User: The target is an HTH hxlR-type domain-containing protein from Actinomycetes. Where does this nanobody sit on it?

Target: MASRGPLDPRCGIARSLDLLGERWALLVVREALLGHTRFSQFRARLGLSPDVLTARLDSLVAAGVLERSTYREDGARERVEYLLTDAGRNLAPVLAALAVWGDEHDPHPDGAARRFSVAASGEPVRVAFVTGDGHVVEPADVEMVPRAGD

Starting binder: QVQLQESGGGLVQAGGSLRLSCAASEHTSDIGVMGWFRQAPGKEREFVAAIFLNDNSPYYADSVKGRFTISRDNAKRTQYLQMSSLKPEDTAVYYCAADDDGMYFTDPSYYDYWGQGTQVTVSS

Modelled complex:
């Protein structure tokens, strides 16, 4: 039986915060999920200073959430776009859960700013815990347990 | 295609002032940042100042903060660099530049559009 200190290096939540815990990091991902790809688009949407936005974009690329893509039109310099990776797109449920929690526990007087829907049909969706056979489980009935061998 | 033309360079005594202008040949709706760079003989081109067109936010190299002011006249499609308290080390060819985006706005290799340059000479 291995002894573990209070800092478990395998904690996925802690490791995710090391990558995403900076202010604005997940808001950049939100804008990328909305289809924005260029520095000027992110800056216009978020109002960040160039230095702050550059740092967030560089960190998200280093974390494998975004990737830089370059292209050149004839007679012009390379242009840079920031594209979501598969790992980055997998943050959509995380953002949805944060949005729902924020809307419930710190509601804006004008209501929710965003919602999530099935792309093809527009049908609204929500984030839920689901068992292996497809049953939805309420958060109150879910517990976090240590993994086997800990 | 945007063409940039600088004017206002010249010879000035140390402590003096000079105003550089940069006129754009056509509408700059796709331009995110306008910048000023300078190159002294035997040195690399260096960042001086930039202005972001979305909010007119100015940024300056440490060497010119408090002495230089960048501004924009949207109606005239013209950028200005007001230079005050000039020093002999400010002597250089000054270039106006423009970039569609602005992420690496202090790096001259990221600017697509350049003027011809205007000489500023500061005598001691």
């Amino acid at each position: 039986m291995a002894s573990r200190g209070p800092l478990d290096p395998r904690c996925g939540i802690a490791r995710s915060l090391d990558l995403l815990g900076e202010r604005w990091a997940l808001l950049v991902v939100r804008e990328a999920l909305l289809g924005h790809t260029r520095f000027s688009q992110f800056r216009a949407r978020l109002g960040l200073s160039p230095d702050v936005l550059t740092a967030r974009l560089d960190s998200l690329v280093a974390a494998g959430v975004l990737e830089r893509s370059t292209y050149r039109e004839d007679g012009a310099r390379e242009r840079v776009e920031y594209l979501l990776t598969d790992a980055g797109r997998n943050l959509a449920p995380v953002l949805a859960a944060l949005a729902v929690w924020g809307d419930e526990h710190d509601p804006h007087p004008d209501g929710a700013a965003r919602r999530f829907s099935v792309a093809a049909s527009g049908e609204p969706v929500r984030v839920a815990f689901v068992t292996g056979d497809g049953h939805v489980v309420e958060p109150a009935d879910v517990e976090m347990v240590p993994r086997a061998g800990d | 295609q945007v063409q940039l033309q600088e004017s206002g360079g010249g010879l000035v005594q140390a402590g003096g002032s000079l105003r550089l202008s940069c006129a754009a040949s056509e509408h700059t709706s796709d331009i995110g940042v306008m910048g000023w760079f300078r190159q002294a003989p035997g040195k690399e081109r260096e960042f001086v100042a930039a202005i972001f067109l979305n909010d007119n936010s100015p940024y300056y190299a440490d060497s010119v903060k408090g002495r230089f002011t960048i501004s924009r006249d949207n109606a005239k499609r013209t950028q200005y660099l007001q230079m005050s308290s000039l020093k002999p080390e400010d002597t250089a060819v000054y270039y106006c530049a423009a970039d569609d985006d602005g992420m690496y706005f202090t790096d001259p290799s990221y600017y697509d559009y350049w003027g011809q340059g205007t000489q500023v000479t500061v005598s001691s």

Reply: The site spans target helix residues including F39, R43, P50 and T54, strand residues R79 and Y82, and a loop carrying R77. Numbering is sequential along each chain, not an antibody scheme. Nothing here is measured; all structures and effects on binding are computed. Each variant is built on the reference, the best design so far.

User: Would a variant with binder replacements Y59S and Y110E bind weaker than the start, or stronger?

Reply: Weaker, by prediction. Binder Y59 in CDR2 rests against target P50, while binder Y110 in CDR3 grazes target R77. The variant cannot be placed reliably, so losing the ring against proline is only a possible cause.

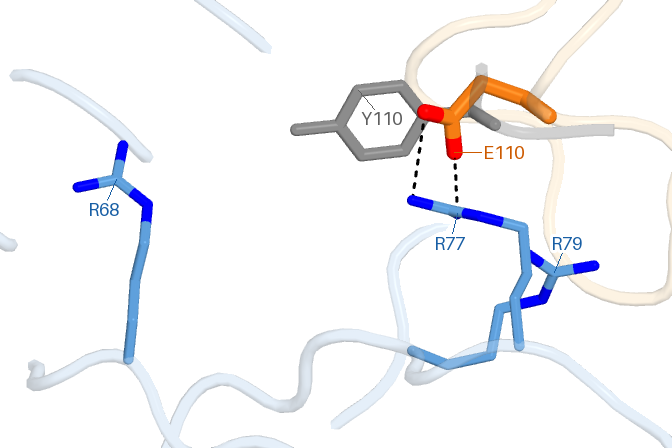
Y110E near target R68, R77 and R79, with the old side chain gray, the new one orange and target residues blue. The close-ups each come from a single predicted structure, whose polar contacts are dashed; the text goes by what most predictions agree on, which may be fewer bonds.

User: Can you tell me whether F52E with F105Y damages the interface?

Reply: Yes, predicted binding suffers. Both binder phenylalanines lie against target P50, and F52 also meets target R43. No dependable pose emerges, but added charge and polarity may suit this nonpolar contact poorly.

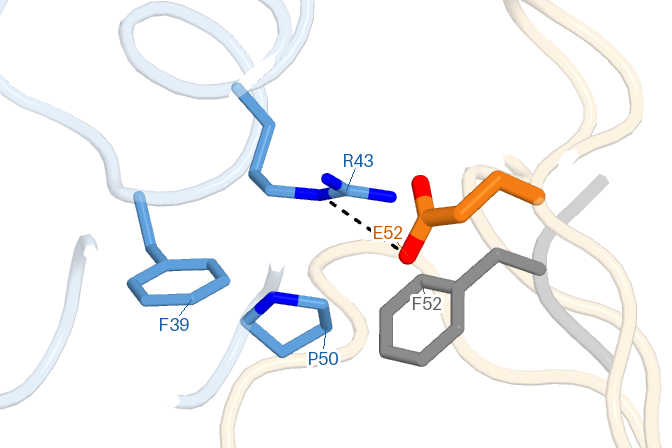
F52E with target F39, R43 and P50.

User: State whether S109G is favourable or unfavourable.

Reply: Neither; it is predicted to be neutral. Binder S109 in CDR3 only brushes target R77, and glycine makes no lasting contact, so little seems lost. The reference stays.

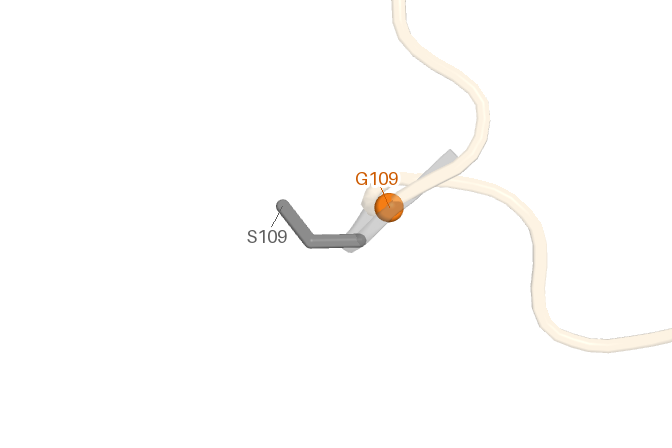
S109G, with no target residue near enough to draw.

User: Suppose someone swaps in F105Q and Y111W. Is that an upgrade?

Reply: No, a predicted downgrade. In the binder's CDR3, F105 covers target P50 and Y111 skims target R77. Polar glutamine may cover proline less well, though the variant's pose is uncertain and neither replacement is isolated.

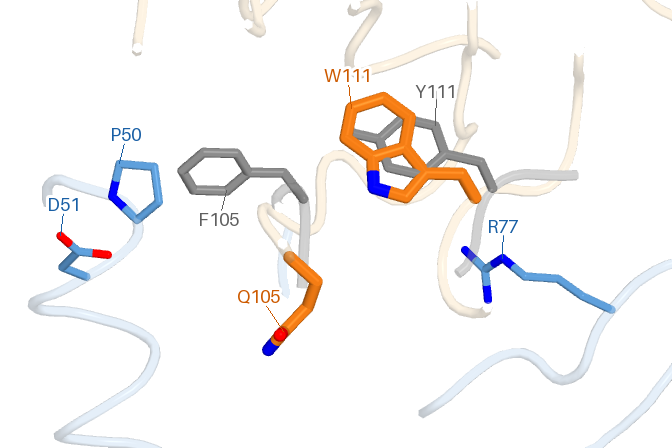
F105Q and Y111W laid onto the reference pose, with target P50, D51 and R77.

User: Would S109E bind weaker or stronger?

Reply: Probably neither; the predictions are roughly equal. Glutamate could pair with target R77, but like serine it only brushes it, forming no salt bridge. It is not kept.

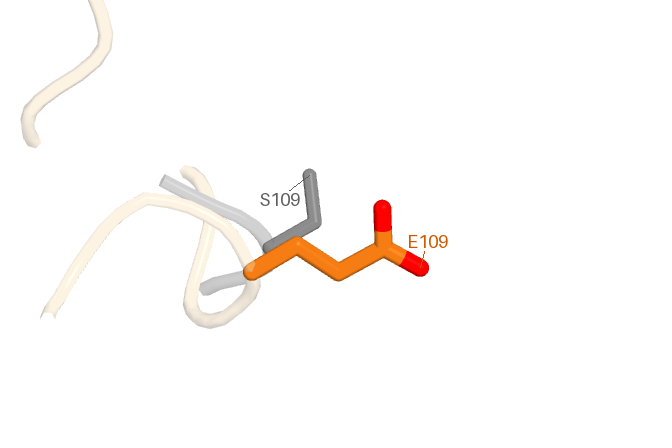
S109E, with no target residue within drawing range.

User: Does F52R with D99W damage the interface?

Reply: Yes, binding is expected to suffer. Binder F52 lies against target R43 and P50, and binder D99 in CDR3 lightly touches target R77. The new arginine might repel R43, but there is no trustworthy pose to confirm that.

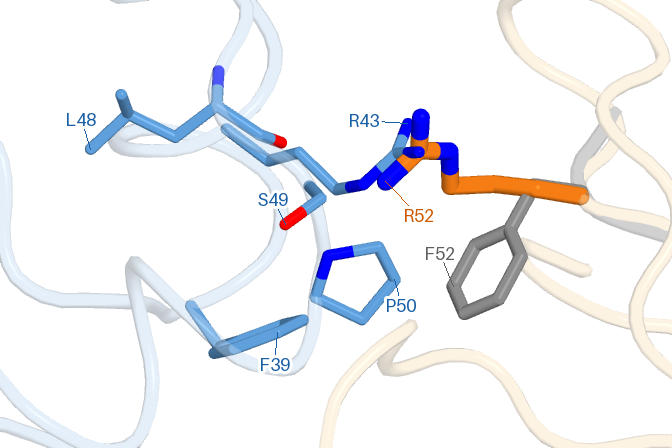
F52R laid onto the reference pose, with target F39, R43, L48, S49 and P50.

User: Is D100Y with Y111W favourable or unfavourable?

Reply: Favourable in the prediction, making this the reference. Binder position 100 in CDR3 loses its salt bridge to target R79 but still leans on it, and W111 loses tyrosine's faint touch on target R77. Elsewhere, binder S57 gains a hydrogen bond to target R43, and binder Y59 meets target S49. Those gains may outweigh the lost bridge, though neither replacement alone can be credited.

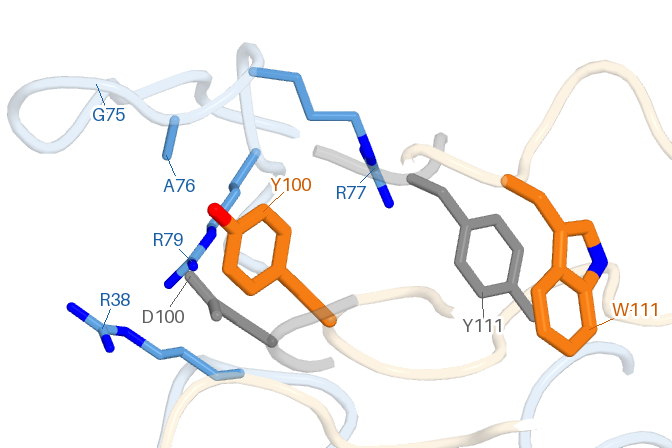
D100Y and Y111W with target R38, G75, A76, R77 and R79.

User: Suppose M103Q and Y110E go in. An upgrade?

Reply: Yes, a predicted upgrade, and both carry forward. Binder M103 in CDR3 nestles against target F39, T54 and Y82. Glutamine still meets F39 and T54, adding a backbone hydrogen bond to T54 and a hydrogen bond to Y82. Its amide plausibly suits this partly polar patch, although the replacements are not separated.

Binder E110, like the tyrosine, only grazes target R77. The gain comes despite binder Y104 losing a hydrogen bond to target D58, and binder D30 nearing the like charge of target E73.

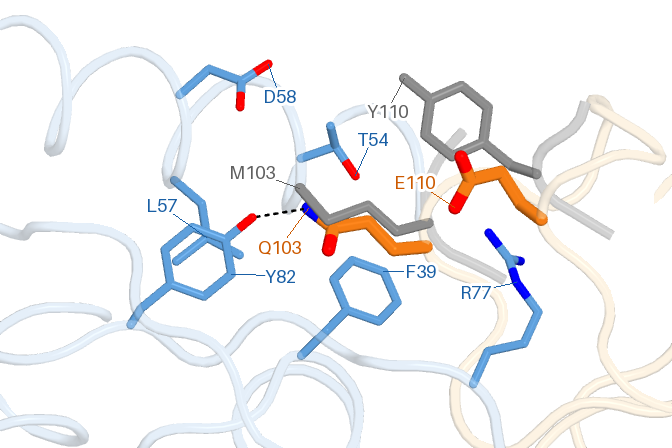
M103Q and Y110E with target F39, T54, L57, D58, R77 and Y82.

User: Would S109Q with Y113W bind weaker than this reference, or stronger?

Reply: About equally, by prediction, so the reference stays. Binder S109 now has a backbone hydrogen bond to target R77, and Y113 in CDR3 skims target G75 and A76. Neither new residue holds a contact, suggesting these are dispensable.

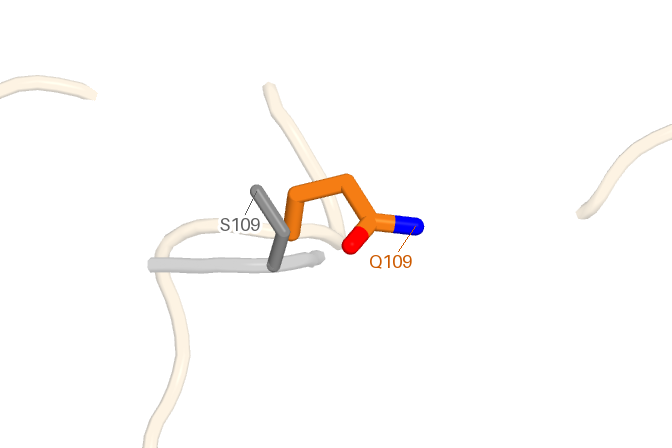
S109Q, with no target residue close enough to show.

User: Can you tell whether N54V with D55E harms the interface?

Reply: Yes, modelled binding suffers. In the binder's CDR2, N54 hydrogen-bonds to target R43 and D55 forms a salt bridge with it. Glutamate keeps the bridge, but nonpolar valine loses the hydrogen bond, which may be the cost.

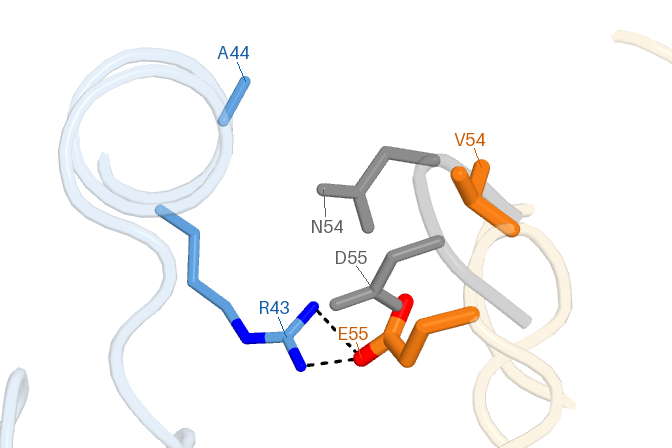
N54V and D55E with target R43 and A44.

User: State whether D55E with F105E is favourable or unfavourable.

Reply: Strongly unfavourable, as computed. The reference pairs binder D55 with target R43 and binder F105 with target P50; the variant has no reliable placement. A charge replacing the ring against proline is a plausible cause, but D55E may contribute.

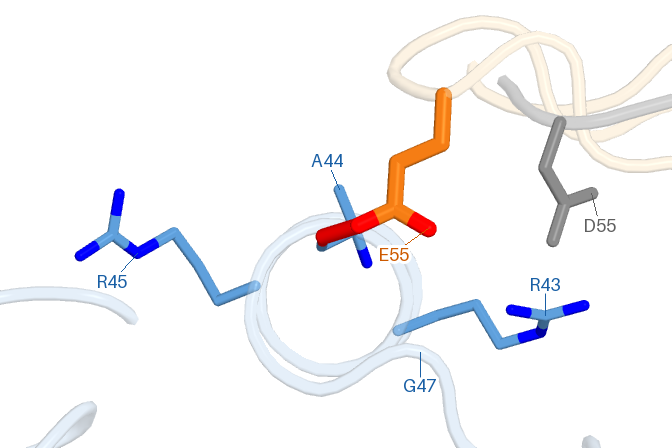
D55E with target R43, A44, R45 and G47.

User: Would swapping in N54F and Q103E be an upgrade?

Reply: No, a large predicted downgrade. Binder F54 rests on target A44 but loses the hydrogen bond to R43. Binder E103 retains target F39 and Y82, yet loses T54 and brings negative charge near target D58. Both changes could hurt, and new contacts from binder Y100 to target R38 and binder D101 to target S40 do not compensate.

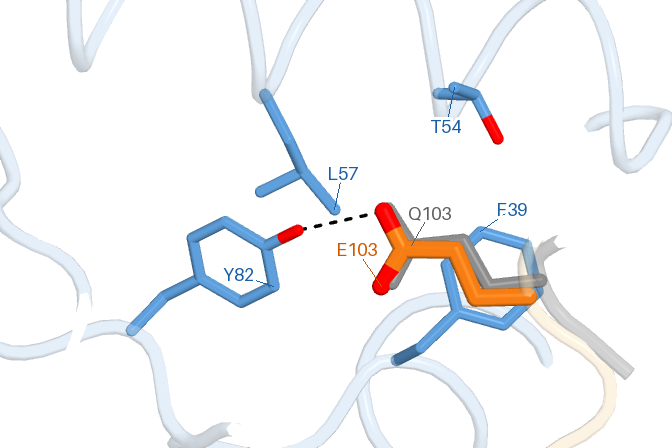
Q103E with target F39, T54, L57 and Y82.

User: Would G32A with Y100G bind weaker or stronger?

Reply: Stronger, the prediction says, and this becomes the reference. Binder Y100, by now resting on target A76, gives way to a glycine that just brushes target S40 and R79. In CDR1, A32 grazes target S40, where glycine has no stable contact. Binder N54 gains contact with target A44, while binder D101 leaves target F39. These contacts do not clearly explain the gain.

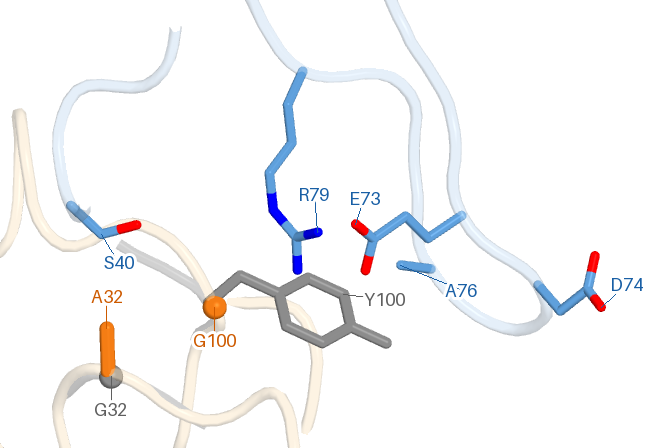
G32A and Y100G with target S40, E73, D74, A76 and R79.

User: Does N54S damage the interface?

Reply: No, it benefits predicted binding and is kept. Like asparagine, serine hydrogen-bonds to target R43 and sits against A44. The smaller polar side chain may fit more easily, but the unchanged contacts leave the reason open.

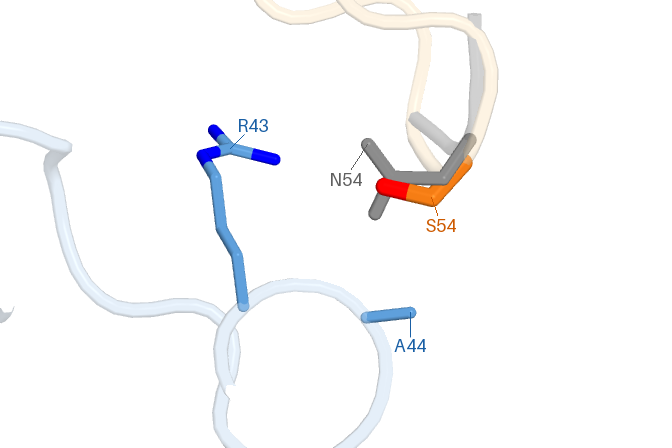
N54S with target R43 and A44.

User: Is F52R with G102P favourable or unfavourable?

Reply: Very unfavourable in the prediction. Binder F52 lies against target R43 and P50, and G102 in CDR3 skims target F39 and P50. Arginine may repel R43 and proline may distort the loop, but without a credible pose both are inferences.

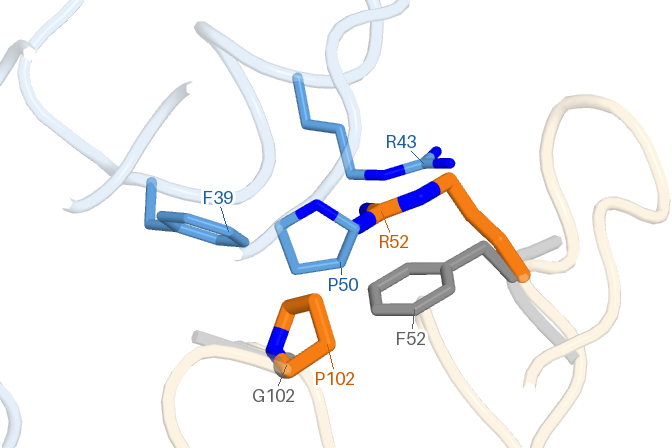
F52R and G102P laid onto the reference pose, with target F39, R43 and P50.

User: Which design is best overall?

Reply: The one carrying G32A, N54S, D100G, M103Q, Y110E and Y111W relative to the start. Its predicted binding is far better, with moderate confidence in the modelled interface.

Final binder: QVQLQESGGGLVQAGGSLRLSCAASEHTSDIAVMGWFRQAPGKEREFVAAIFLSDNSPYYADSVKGRFTISRDNAKRTQYLQMSSLKPEDTAVYYCAADGDGQYFTDPSEWDYWGQGTQVTVSS

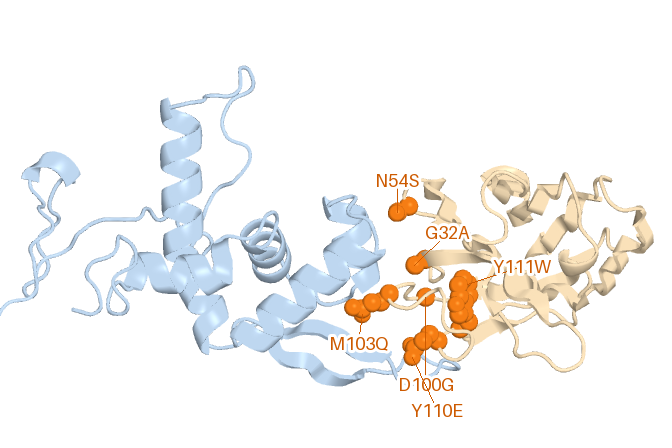
The final complex, with the target pale blue, the binder pale orange and side chains that differ from the start as orange spheres.

User: What does this target want from a binder?

Reply: The predictions favour aromatic rings at binder 52, 59 and 105 around target P50. Target R43 suits a small hydrogen-bonding residue at binder 54 and aspartate at 55. Target F39, T54 and Y82 suit a neutral, polar glutamine at binder 103. Acids meet the target's other arginines: in the final model, binder D99 and D112 form salt bridges with R77 and R79, and binder E110 with R77. Binder 100 needs neither charge nor bulk, and 109 tolerates several side chains.

The warnings come from paired replacements, so they are less certain. The predictions favour avoiding charge at binder 52, added polarity at 105, nonpolar residues at 54, proline at 102, and an acid at 103 beside target D58.